# Mutating a minibinder against a cyclophilin-like protein

The target is a cyclophilin-like domain-containing protein from Paenibacillus.

Target sequence: MDRTLLTLIIDATGKKTDIELPNTIPLHELLEPMLKGLNEGMALTFQASNYRYYLSSDGSEWNSMDLQQSLEDVKAMDGSYLRIEQVNSFSTI

Starting binder: SRIREVRLPDSNGGPVEVEGDSAKDIARYLRSIGYSDLYRFVEEERESPDDPVKVIKFVVSRRSGRRTRWRVTIVPVGSDLLYIIRREQ

Folding the sequences together gives this model.
Amino acid sequence: MDRTLLTLIIDATGKKTDIELPNTIPLHELLEPMLKGLNEGMALTFQASNYRYYLSSDGSEWNSMDLQQSLEDVKAMDGSYLRIEQVNSFSTI
Amino acid sequence: SRIREVRLPDSNGGPVEVEGDSAKDIARYLRSIGYSDLYRFVEEERESPDDPVKVIKFVVSRRSGRRTRWRVTIVPVGSDLLYIIRREQ
């Protein structure tokens, strides 16, 4: 299977949305299309380096995901969760 | 942008039945009828190339008579597509 159904979680808003997407494309190429399709305000000012990304198969154990990795690379199965977390970076501004 | 409601094909031309009412059930149904057909349909809808995001809506009818409305937003990513699946109230 070359596609994955996941639940995207935007920590800042608590929104959870189900998305079916290609699993061979690196995360950094998926983020802006996902956010644009969700019509989220954050899509207008989105910079991938301002966020951290975590994947979980069960919603309880979270592993960081690099922007260069695809869902296939991390073996994300249908029903996985992808969490977008604002970098709490006091030192950068 | 212009939104167009379409009926997805079924095997007999009858009402579409999907067991369950979660996004996983919707995705399973869409996979069962072939993403290639949906892909081709979306490309035919792109007679207005300045709006690459498309929305389709359909109704899932349950045996109990309960009906749920669903919205699938289709977004290009490179030469591929992603699908955002949401239940409408």

All structures and binding outcomes here are computed predictions, not measurements.

1. For predicted binding, L81E+L82F+I84K is strongly detrimental. In the starting design, our first baseline, these residues lie on strand 5: Leu81 hydrogen-bonds through its backbone to target Arg3, Leu82 rests against target Ile19, Leu21, Pro33 and Met34, and Ile84 meets target Ile19, Gly37 and Leu38. The mutant cannot be placed reliably. Lysine on that nonpolar surface is a plausible culprit, though any of the three could contribute.

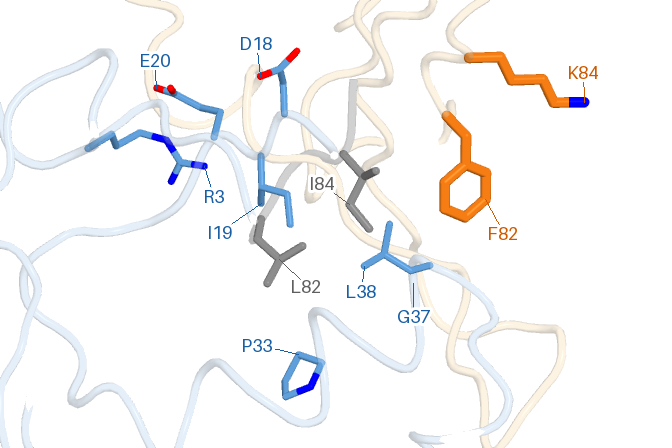
L82F+I84K overlaid on the baseline pose near target Ile19, Pro33, Gly37 and Leu38, with old side chains gray, new ones orange and target residues blue. The close-ups each come from a single predicted structure, whose polar contacts are dashed; the text counts only contacts that most of the models share.

2. K24R+D80W improves predicted affinity and becomes the baseline. Binder position 80 trades a salt bridge with target Arg3 for an indole against target Pro22 and Ile25, which probably suits this nonpolar patch. On helix 1, Arg24 only grazes target Leu5, where lysine packed. Elsewhere, binder Val77 loses target Pro22 and Ile25, while binder Ile85 gains packing on target Asp18 and binder Arg86 engages target Leu38.

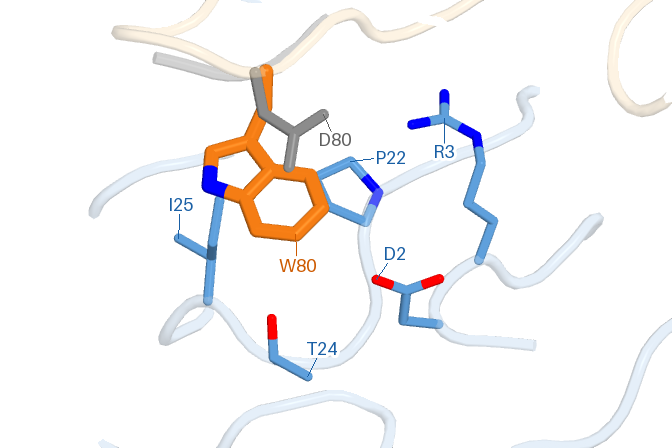
D80W beside target Arg3, Pro22 and Ile25.

3. Modelled binding by A27I+Y83H+R86W falls far behind the baseline, with no dependable pose. In the baseline, binder Ala27 sits against target Leu5, binder Tyr83 lies on target Arg3 and Glu20, and binder Arg86 hydrogen-bonds to the backbone of target Leu38. Crowding at 27, a smaller ring at 83 or loss of that bond could each be responsible.

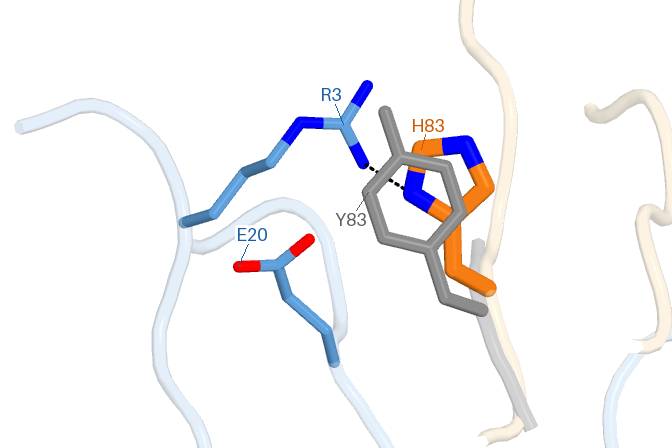
Y83H with target Arg3 and Glu20.

4. As far as computed binding goes, A23V+L81E+I85R is very damaging. Ala23 on binder helix 1 and Ile85 on strand 5 both touch target Asp18 in the baseline, but the mutant has no convincing placement. Arginine near that aspartate looks attractive, yet it does not rescue this combination. L81E recurs from mutant 1, making it suspect without isolating it.

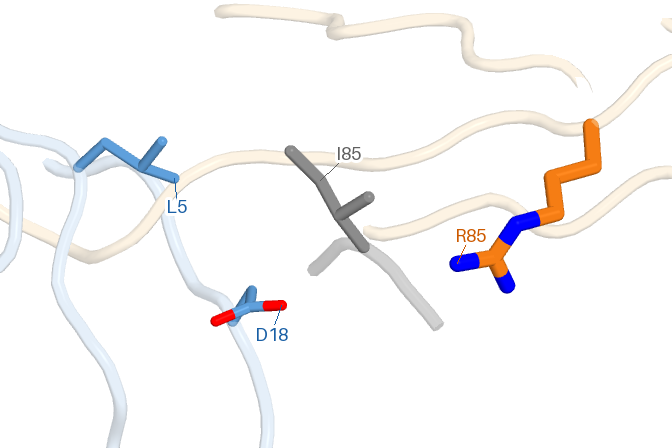
I85R overlaid on the baseline pose near target Leu5 and Asp18.

5. R24I+V75F+I85K sharply weakens predicted affinity. In the baseline, binder Arg24 brushes target Leu5, Val75 on strand 4 contacts target Pro33, and Ile85 lies against target Asp18. The new pose is too uncertain to read, but phenylalanine may be too bulky, and lysine removes a β-branched residue that probably steadies strand 5.

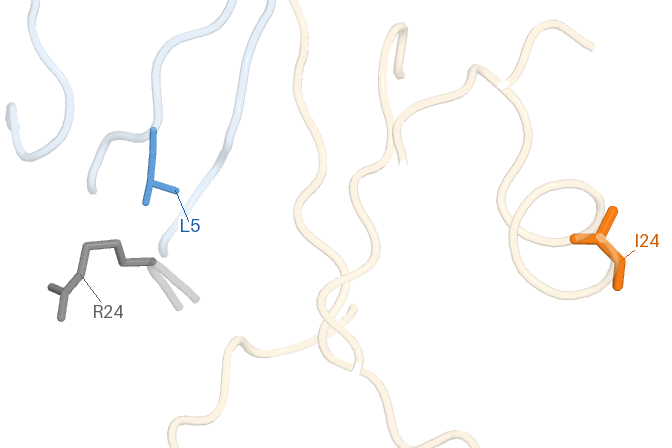
R24I overlaid on the baseline pose near target Leu5.

6. Predicted binding by L82Y+Y83V trails the baseline by a wide margin. Binder Tyr82 keeps leucine's contacts and adds target Leu30, but brings a hydroxyl into nonpolar surroundings. Binder Val83 retains the main-chain hydrogen bond with target Glu20 while losing the packing on target Arg3 and Glu20. Binder Arg86 also lets go of target Leu38. Either mutation could account for the drop.

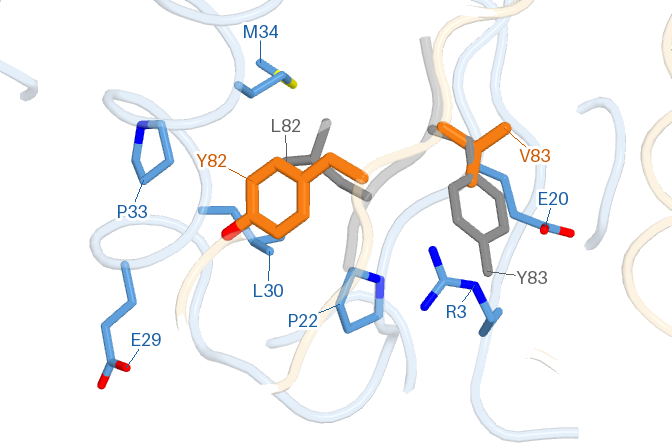
L82Y+Y83V among target Arg3, Glu20, Leu30, Pro33 and Met34.

7. E45Q+P76M is beneficial for predicted binding and is carried forward. Neither binder position, 45 on helix 2 or 76 on strand 4, holds a lasting target contact before or after, so the effect is presumably indirect. Binder Trp80 now also reaches target Leu30 and Pro33, and binder Tyr35 meets target Arg3, while binder Val75 leaves target Pro33.

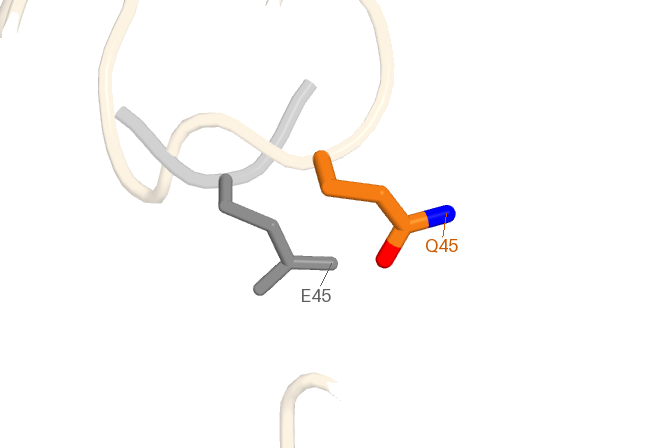
E45Q, with no target residue near enough to draw.

8. L81W+Y83W lowers expected affinity. Both binder residues keep their backbone hydrogen bonds, and Trp81 adds packing against target Arg3. However, binder positions 83 and 35 both lose that arginine, and binder Ala27 loses target Leu5. The two indoles may disturb an arrangement around target Arg3 that the tyrosines serve better.

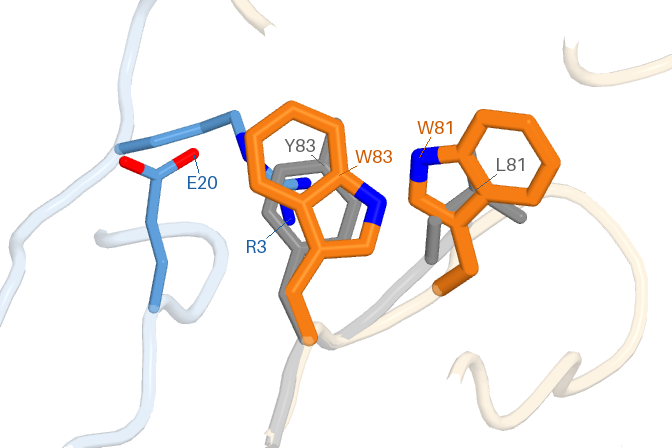
L81W+Y83W with target Arg3 and Glu20.

9. Computed binding by R31E+I85A is far below the baseline, and no trustworthy pose emerges. Arg31 on binder helix 1 forms salt bridges with target Glu20 and Asp78, so glutamate probably turns attraction into repulsion. Alanine at 85 also removes most of the side chain that lay against target Asp18, so charge reversal may not be the whole story.

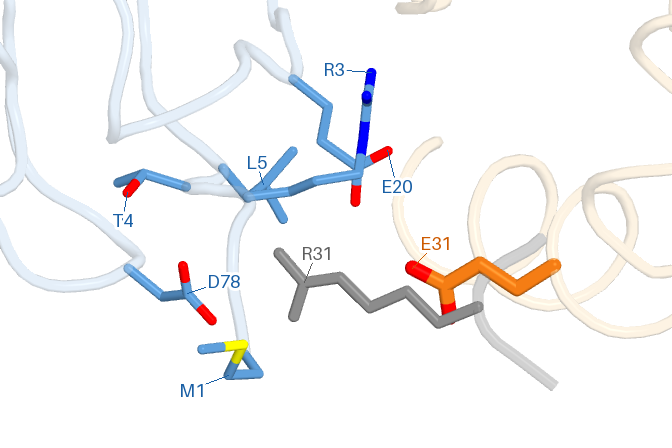
R31E near target Met1, Glu20 and Asp78.

10. For modelled binding, R24N+Y83R+I84T is severely detrimental. Binder Arg24 makes only glancing contacts in the baseline, so suspicion falls on strand 5. Arginine at 83 would put a positive charge beside target Arg3, and threonine at 84 would offer less nonpolar surface to target Ile19, Gly37 and Leu38. Without a reliable pose, both remain inferences.

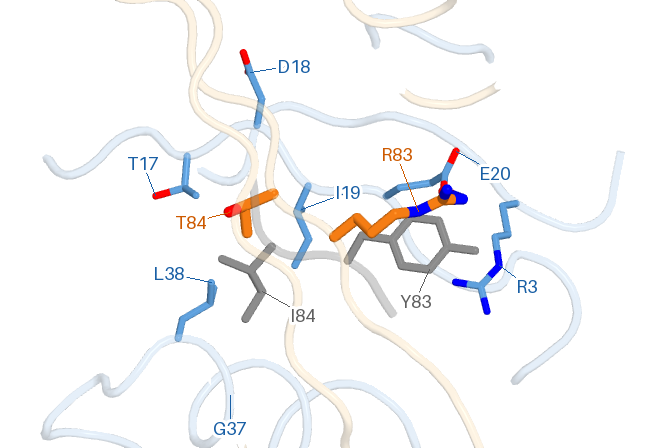
Y83R+I84T near target Arg3, Ile19, Glu20, Gly37 and Leu38.

11. Y35K+L81Y+Y83M weakens predicted affinity. On binder helix 2, Lys35 exchanges packing on target Arg3 for a salt bridge with target Asp2. Binder Tyr81 picks up packing on target Arg3, while Met83 loses it and keeps target Glu20. As in mutant 8, an aromatic at 81 apparently cannot replace the two original tyrosines.

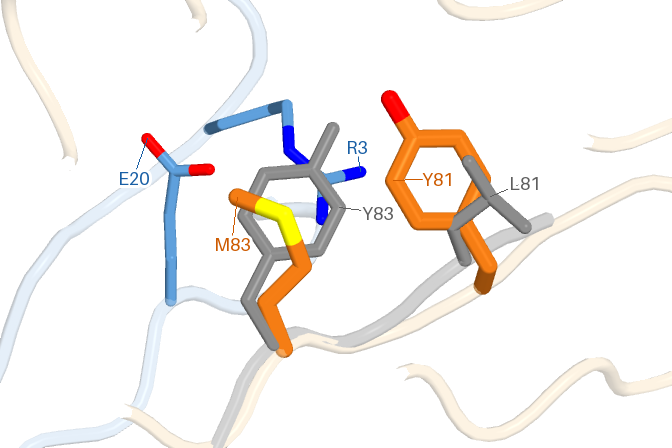
L81Y+Y83M with target Arg3 and Glu20.

12. The I84L+I85V mutant is predicted to bind less well than the baseline. Binder Leu84 touches the same target residues as isoleucine did. Binder Val85 keeps its main-chain bond with target Asp18 but no longer packs against it. That lost contact could explain the result, as could leucine's different shape and lower strand preference.

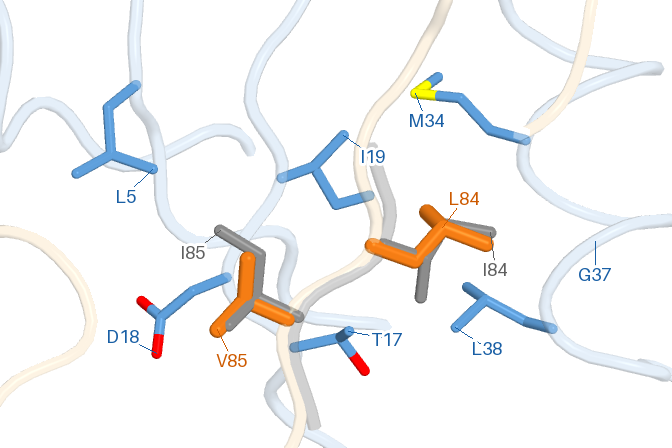
I84L+I85V beside target Asp18, Ile19, Gly37 and Leu38.

13. As far as predicted binding goes, G34L+E43R is about neutral, and the baseline stays. Neither binder position, 34 in a loop or 43 on helix 2, engages the target consistently in either form. Binder Tyr35 and Trp80 lose the contacts gained in mutant 7, while binder Leu82 adds target Pro22, so those contacts alone may not explain that earlier gain.

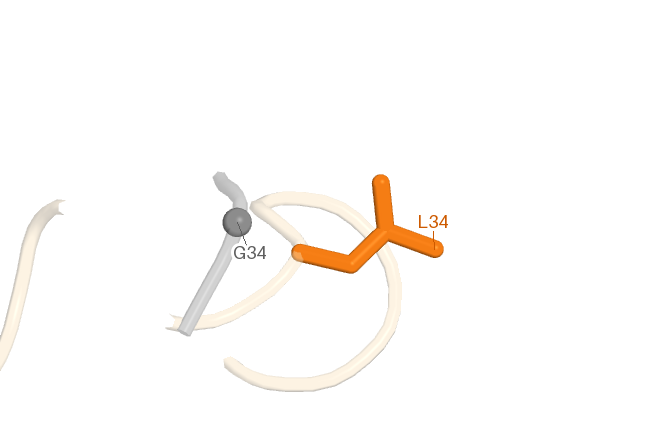
G34L, with no target residue close enough to show.

14. I85K+R86K greatly reduces computed affinity, leaving no well-defined pose. In the baseline, binder Ile85 pairs with and leans on target Asp18, while binder Arg86 packs against target Leu38 and bonds to its backbone. Lysine preserves the charge at 86 but lacks the guanidinium group. I85K also appears in mutant 5, which suggests that position is poorly suited to lysine.

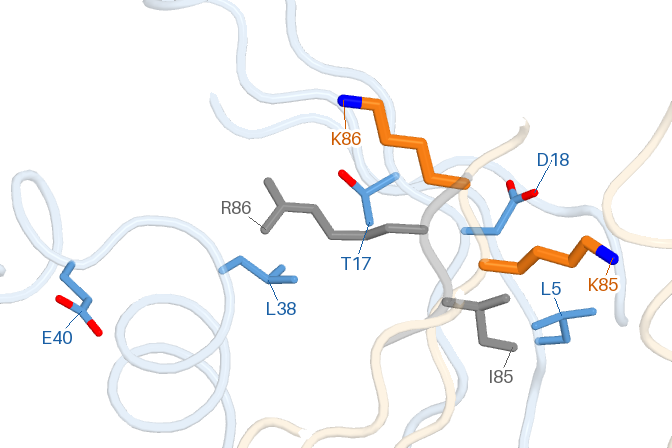
I85K+R86K near target Thr17, Asp18 and Leu38.

15. Predicted binding by V16I+P52I+V72I surpasses the baseline, and all three mutations are kept. Ile52 on binder strand 3 rests against target Lys36, where proline had no stable contact; Ile16 in a loop and Ile72 on strand 4 make none. Binder Arg24 now hydrogen-bonds to the backbone of target Asp78, and binder Lys54 meets target Gly37. Replacing proline may regularize the strand, but the other isoleucines could also help through the fold.

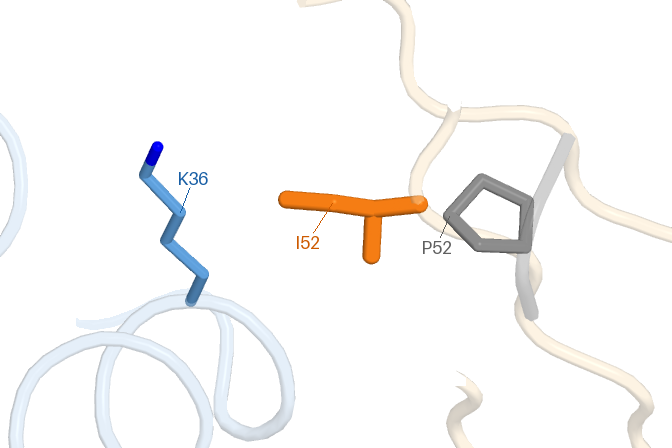
P52I beside target Lys36.

16. K54S+I84V is detrimental to expected binding. Binder Lys54 hydrogen-bonds to target Asn39 and the backbone of target Lys36, and touches target Gly37; serine, probably too short, keeps none of this. Binder Val84 contacts target Ile19 and Gly37 but loses target Leu38, and binder Ile52 slips off target Lys36. Both mutations may loosen the same region.

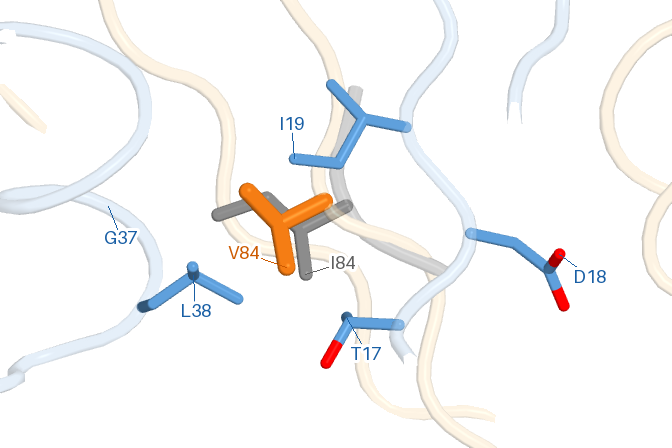
I84V near target Ile19, Gly37 and Leu38.

The best design is mutant 15, which carries V16I+K24R+E45Q+P52I+V72I+P76M+D80W. Its interface is confidently modelled, and its predicted binding is far better than that of the start.

Final binder: SRIREVRLPDSNGGPIEVEGDSARDIARYLRSIGYSDLYRFVEEQRESPDDIVKVIKFVVSRRSGRRTRWRITIVMVGSWLLYIIRREQ

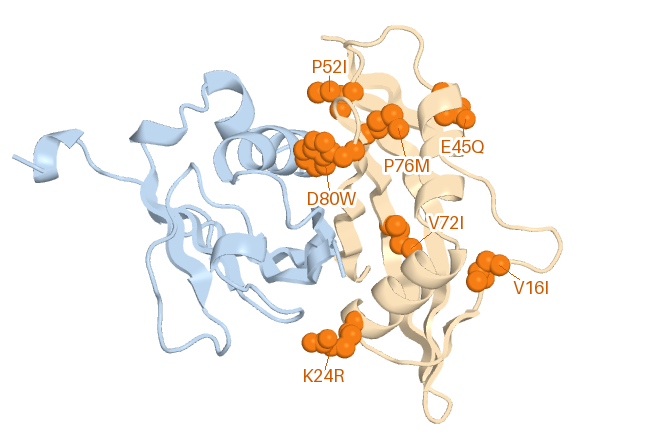
The final complex, with the target pale blue, the binder pale orange and side chains that differ from the start as orange spheres.

The predictions favor a binder whose strand 5 pairs with target Glu20 and Asp18 through the backbones of Tyr83 and Ile85. Along that strand they favor a large aromatic at 80, over target Pro22, Ile25, Leu30 and Pro33, and aliphatic Leu82 and Ile84 against the target helix spanning Pro33 to Leu38. Tyrosine at 83, isoleucine at 85 and arginine at 86 are worth keeping, since every mutant replacing one fares worse. Around the strand, the favored binder has Arg31 between target Glu20 and Asp78, Arg24 at target Asp78, Tyr35 on target Arg3, small residues at 23 and 27, and Ile52 and Lys54 reaching target Lys36.

The predictions argue against acids at binder positions 31 and 81, polar or charged residues at 84 and 85, and aromatics at 81 and 82. Since every mutant combines mutations, each of these single-position preferences is an inference.